Client: What is the target, and where does the binder sit?

Consultant: It is an NlpE C-terminal OB domain-containing protein from an unclassified Agarivorans, possibly just one domain of it. The binder, a nanobody, covers a helix and a nearby strand that runs into a loop. Nothing here is measured: all structures and effects on binding are model predictions.

Client: These are the sequences, each numbered sequentially rather than by an antibody scheme.

Target: MPYRYYSLLCTLISISSLVSCAPQTSPIKGSFVFGHEAREFIPCGGEALWWQAEPLVTAELLEYYRANIAKPYQAIYVTVQGERLAAQVDGFASEYPAVFEINRVIDWQLTVPSNCQSPQY

Starting nanobody: QVQLQESGGGLVQAGGSLRLSCKASGITLSSYIMTWYRQAPGKERELVALIKSSGSPSTVDSVKGRFTISRDNVQNTVYLEMNNLKPEDTAVYYCNAFNTLTSEQYWGQGTQVTVSS

Which residues form the site?

Consultant: The target's helix supplies Ala59, Glu60, Glu63, Tyr64, Ala67 and Asn68, its strand Asp107, Trp108 and Gln109, and its loop Leu110 and Thr111. All mutations are in the nanobody, and each design is built on and compared with the template, the best design so far.

Client: What does K52F+L101V do to the starting design?

Consultant: It is predicted to diminish binding sharply, leaving no reliable pose. Lys52 in CDR2 forms a salt bridge with target Asp107, lies against Trp108 and hydrogen-bonds to its backbone. Phenylalanine can make neither polar link, though the CDR3 mutation may also contribute.

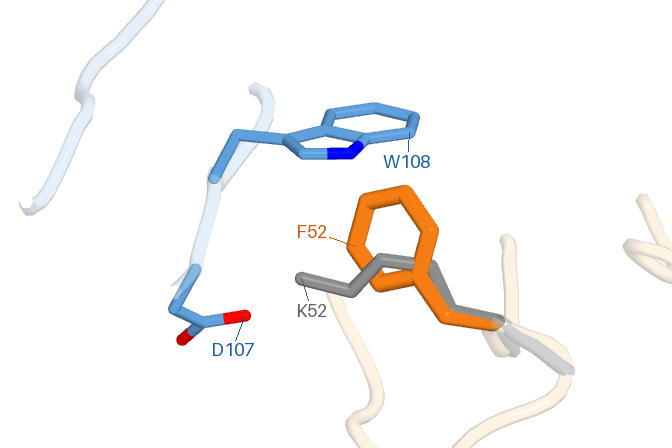
K52F overlaid on the template's pose near Asp107 and Trp108, with the old side chain gray, the new one orange and target residues blue. The close-ups each come from a single predicted structure, whose polar contacts are dashed; the description keeps to bonds found in a majority of the models.

Client: And T35M+N96Q?

Consultant: Predicted affinity is much lower, with placement uncertain. Methionine gives up the hydrogen bond from CDR1's Thr35 to target Tyr64, while Asn96 in CDR3 only grazes target Asn68. The lost bond is a plausible cause, but the mutations aren't separated.

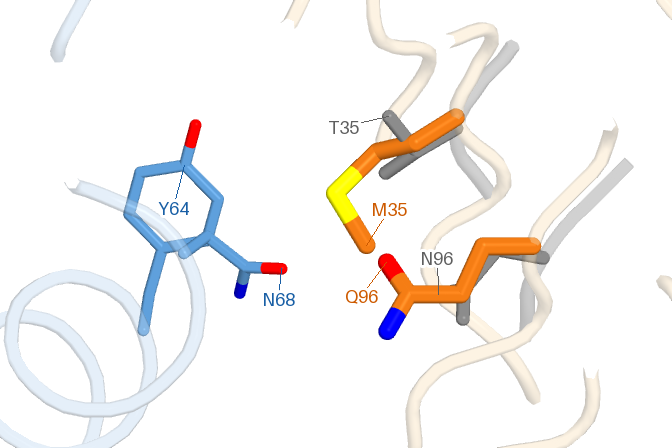
T35M+N96Q beside target Tyr64 and Asn68.

Client: What about K52L?

Consultant: This is computed to be highly unfavorable, and the pose is unresolved. Leucine keeps a hydrocarbon chain but lacks the charged amine, suggesting that lysine's bonds to target Asp107 and Trp108 matter.

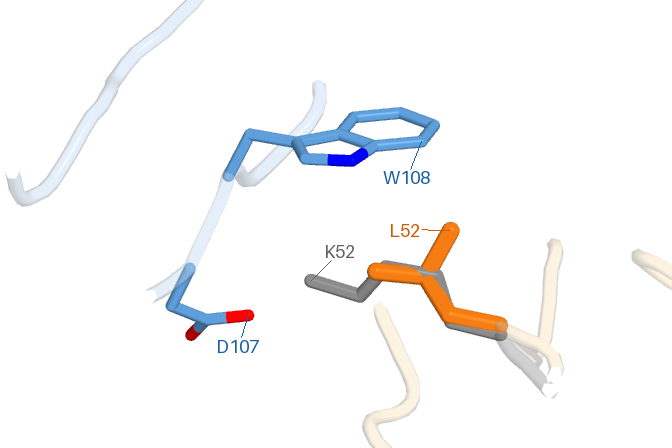
K52L overlaid on the template's pose near target Asp107 and Trp108.

Client: How does L50V fare?

Consultant: It is predicted to boost binding and becomes the template. Like leucine, this CDR2 valine nestles against target Tyr64, Trp108 and Leu110, while binder Thr59 loses a backbone hydrogen bond to target Thr111. The contacts don't explain the gain; perhaps a shorter side chain fits this hydrophobic patch better.

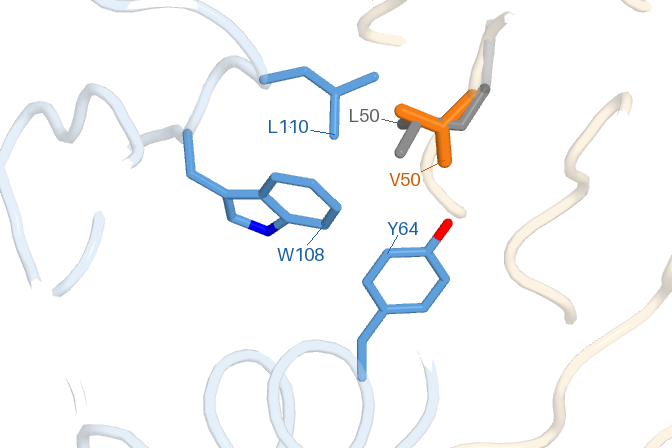
L50V among target Tyr64, Trp108 and Leu110.

Client: And F98A?

Consultant: Predicted affinity is lower. In CDR3, Phe98 rests on target Glu63, Tyr64 and Ala67, whereas alanine makes no lasting contact. The ring probably provides useful cover for the helix.

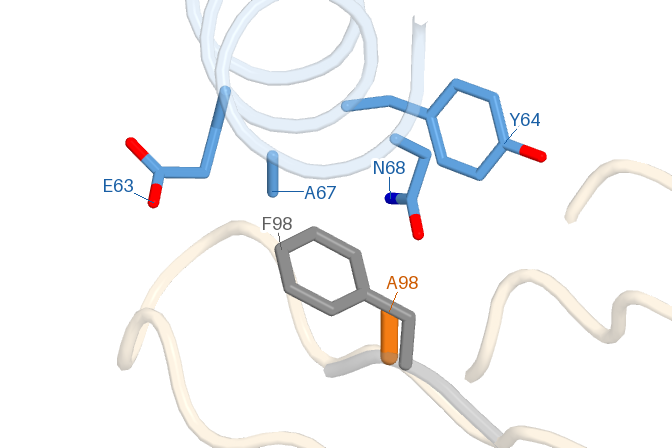
F98A facing target Glu63, Tyr64, Ala67 and Asn68.

Client: What comes of S53R+T100G?

Consultant: The pair is predicted to be helpful and joins Val50 in the template. CDR2's Ser53 hardly reaches target Glu60, but arginine forms a salt bridge with it. In CDR3, glycine trades threonine's packing against target Glu60 and Glu63 for glancing contact, and framework Asp61 gains a hydrogen bond to target Thr111. Added positive charge and reduced bulk may both suit this acidic stretch, but neither earns the credit alone.

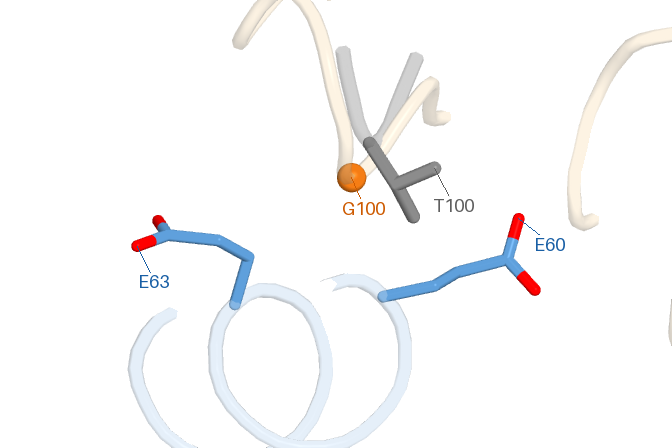
T100G near target Glu60 and Glu63.

Client: How about V50L+R53S?

Consultant: That is computed to be strongly unfavorable. Leucine touches the same hydrophobic residues as valine, and serine replaces the salt bridge to target Glu60 with a hydrogen bond. Since this amounts to the starting design plus Gly100, the glycine seems insufficient by itself.

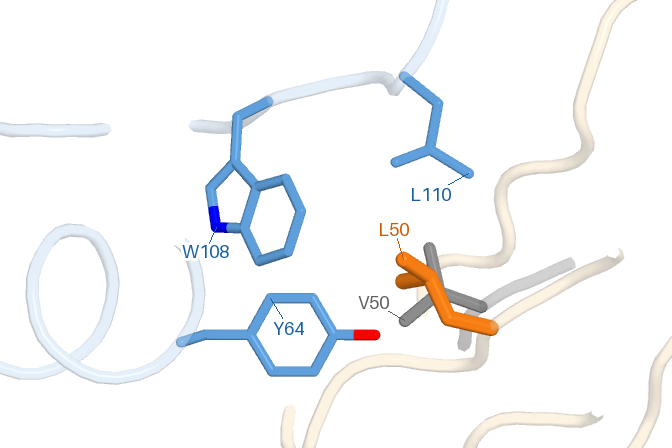
V50L against target Tyr64, Trp108 and Leu110.

Client: And S58D+L101I?

Consultant: They are predicted to diminish binding. Aspartate keeps the other contacts of CDR2's Ser58 but loses its hydrogen bond to target Gln109, and Ile101 gives up leucine's faint touch on the helix. Binder Pro57 also loses its backbone bond to Gln109, and Val50 its contact with target Tyr64, suggesting a looser CDR2.

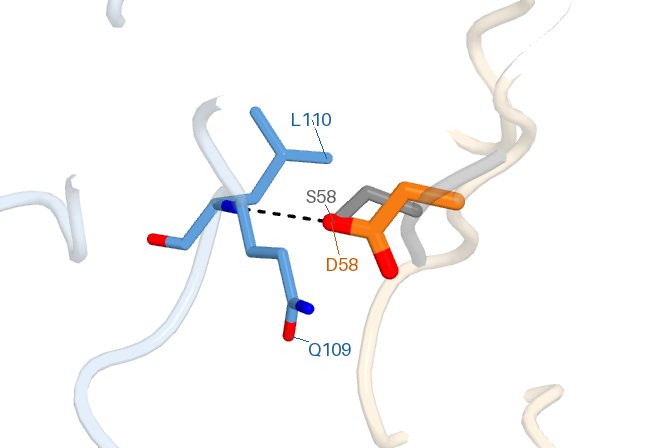
S58D alongside target Gln109 and Leu110.

Client: What does G100D do?

Consultant: Predicted affinity is far lower. Where glycine merely brushes the helix, aspartate presses a negative charge against target Glu60, so repulsion is likely. Bonds to target Thr111 also rearrange, with binder Thr59 and Asp61 now using their backbones.

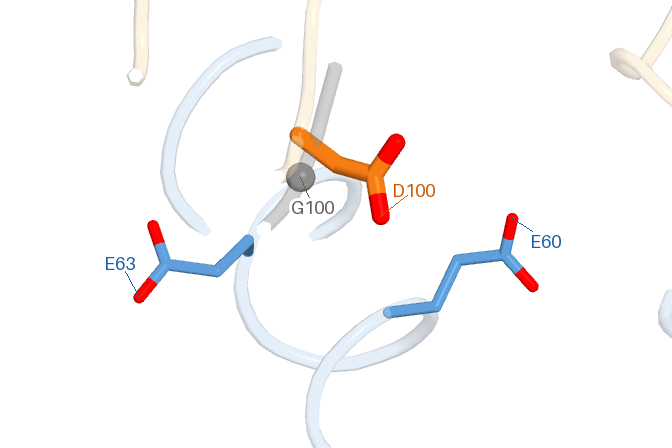
G100D next to target Glu60 and Glu63.

Client: And I33M+K52N?

Consultant: The combination is predicted to be very harmful, with no dependable pose. Ile33 in CDR1 leans on target Glu60 and Tyr64, and methionine may fit differently. Asparagine is polar but short and neutral, so it cannot replace Lys52's salt bridge to target Asp107, which fits the earlier lysine replacements.

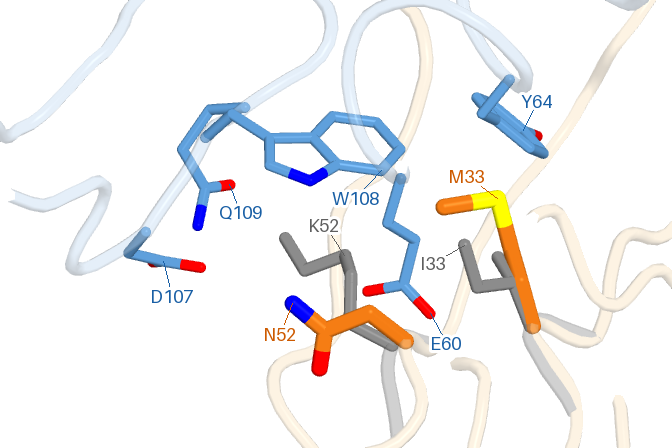
K52N+I33M overlaid on the template's pose near target Glu60, Tyr64, Asp107, Trp108 and Gln109.

Client: What happens with S58T+F98Y?

Consultant: They are computed to be very unfavorable. Tyrosine keeps phenylalanine's contacts and adds a hydrogen bond to target Glu63's backbone. However, Thr58 lacks serine's bond to target Gln109, and binder Pro57 loses its own. Those losses may outweigh the new bond, though either mutation could be responsible.

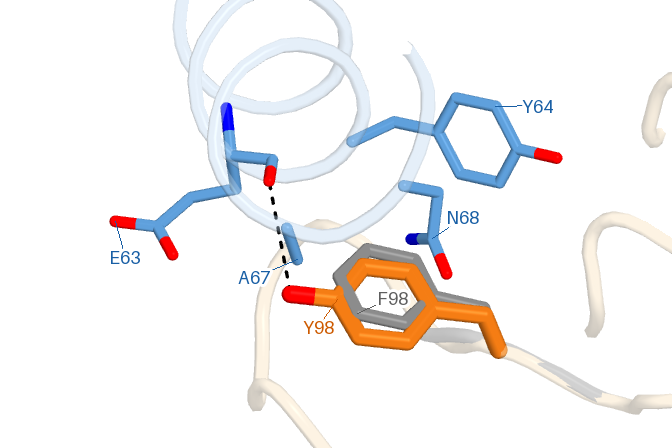
F98Y facing target Glu63, Tyr64, Ala67 and Asn68.

Client: And S58Q+S103Y?

Consultant: Predicted affinity is much lower, and the model cannot place the nanobody with certainty. Ser58 fits closely against target Gln109 and Leu110, while CDR3's Ser103 skims target Glu63. Both replacements are larger, so either might crowd the interface.

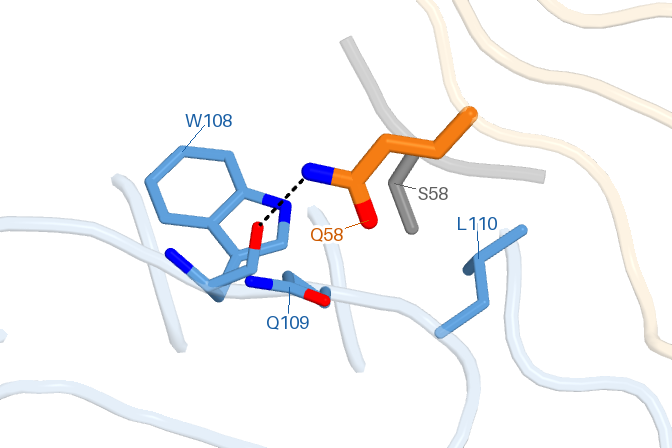
S58Q near target Trp108, Gln109 and Leu110.

Client: How does S56I+F98W compare?

Consultant: It is predicted to diminish binding greatly, again without a trustworthy pose. Isoleucine cannot make the hydrogen bond from CDR2's Ser56 to target Asp107, and tryptophan may be too broad for Phe98's place on the helix. Their effects can't be told apart.

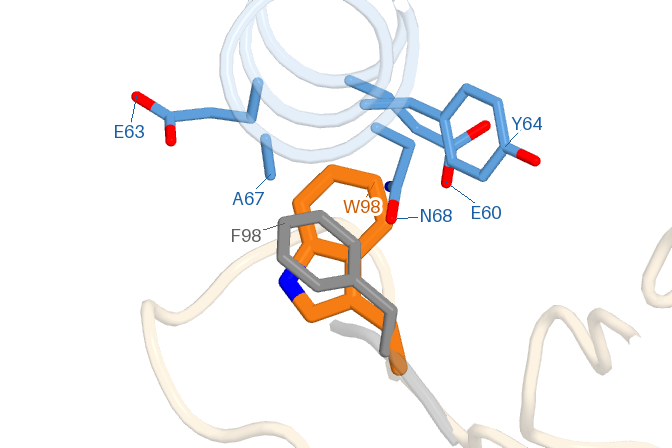
F98W near target Glu60, Glu63, Tyr64, Ala67 and Asn68.

Client: What about V50L alone?

Consultant: It is predicted to be very harmful. Leucine still meets target Tyr64, Trp108 and Leu110, but binder Asp61 loses a hydrogen bond to target Thr111. The extra length may shift how the nanobody sits. This mutation could also account for the V50L+R53S result, leaving arginine's own contribution unsettled.

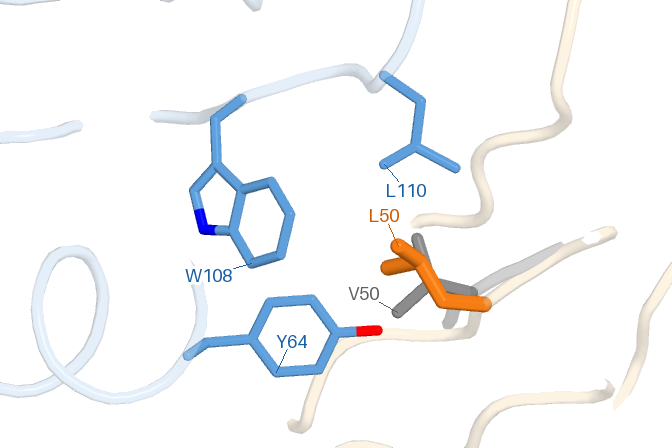
V50L among target Tyr64, Trp108 and Leu110.

Client: And T59H?

Consultant: That is predicted to be harmless but no improvement, so the template keeps threonine. Either residue at this CDR2 position only skirts target Leu110 and Thr111. Binder Lys64 gains a hydrogen bond to Thr111 without evident benefit.

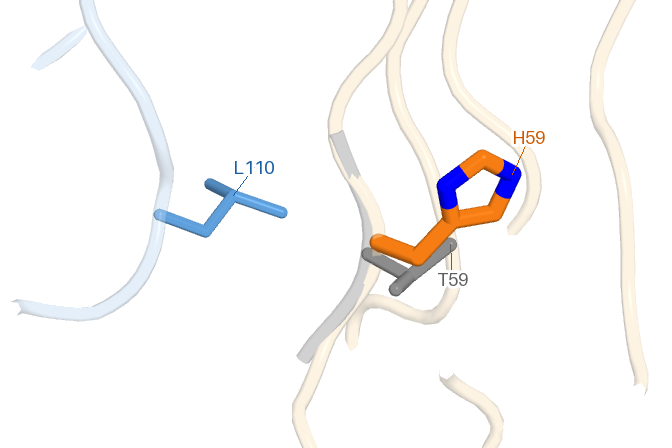
T59H near target Leu110.

Client: What does L101W+Q105L give?

Consultant: Lower predicted affinity. Tryptophan settles against target Ala59 and Glu60, which leucine scarcely reaches, while CDR3's Leu105 drops glutamine's light contact with target Asn68. These contacts don't readily explain the decline.

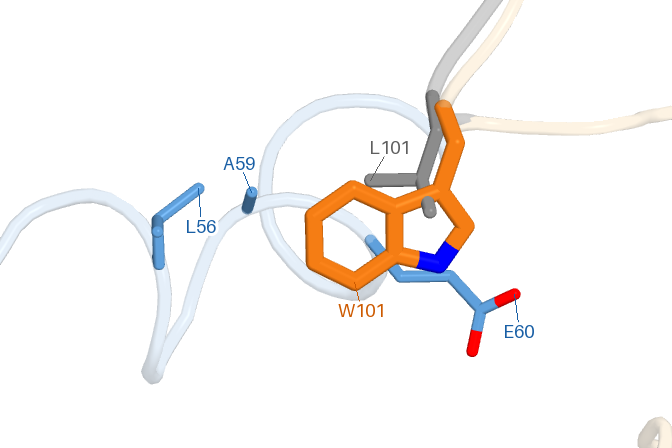
L101W beside target Leu56, Ala59 and Glu60.

Client: And V50L+G100T?

Consultant: This is computed to be strongly unfavorable. Leucine keeps the same partners and threonine meets target Glu60, but binder Ile33 loses contact with Glu60, and Asp61 bonds to target Thr111 through its backbone instead. Leu50 alone is already very costly, so threonine's share is unclear.

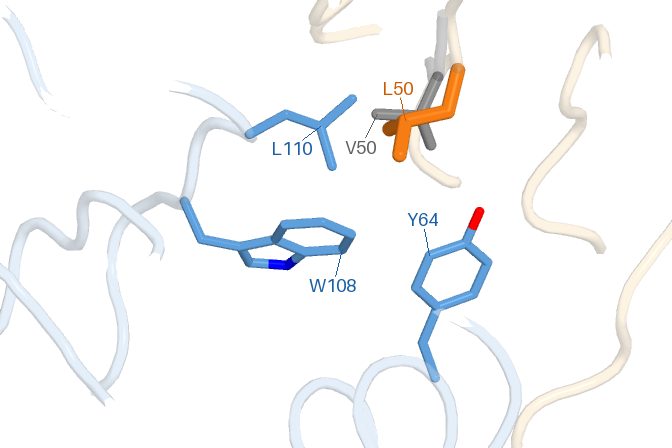
V50L against target Tyr64, Trp108 and Leu110.

Client: Which design is best overall?

Consultant: The one carrying L50V+S53R+T100G. Its predicted affinity is far higher than the starting design's, and its interface is modelled with confidence.

Final nanobody: QVQLQESGGGLVQAGGSLRLSCKASGITLSSYIMTWYRQAPGKERELVAVIKRSGSPSTVDSVKGRFTISRDNVQNTVYLEMNNLKPEDTAVYYCNAFNGLTSEQYWGQGTQVTVSS

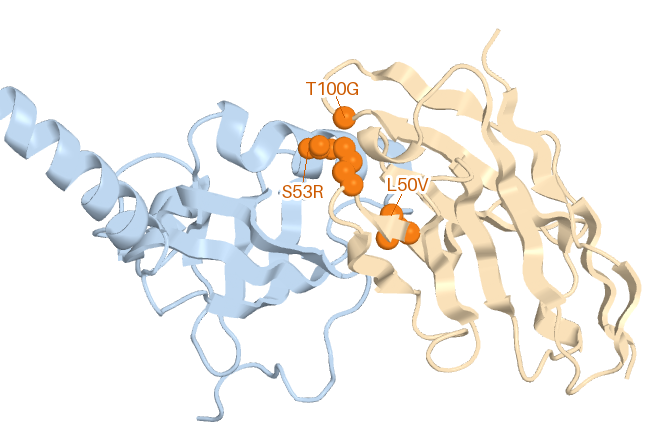
The final complex, with the target pale blue, the nanobody pale orange and side chains that differ from the start as orange spheres.

Client: So what does this target want from a binder?

Consultant: The predictions favor compact valine at binder position 50, against target Tyr64, Trp108 and Leu110, and phenylalanine at 98, across the helix. They favor positive charge opposite the acids: Lys52 for target Asp107 and, with less direct evidence, Arg53 for target Glu60, together with Gly100.

The best design also keeps binder Ile33 and Leu47 for packing, and hydrogen bonds from binder Thr35, Tyr37, Ser56, Ser58 and Asp61 to target Tyr64, Asn68, Asp107, Gln109 and Thr111, respectively. Binder position 59 tolerates histidine.

The predictions argue against leucine at 50, neutral residues at 52, alanine at 98 and an acid at 100. Replacing Ser58 or enlarging Phe98 also looks risky, though those changes appear only in pairs.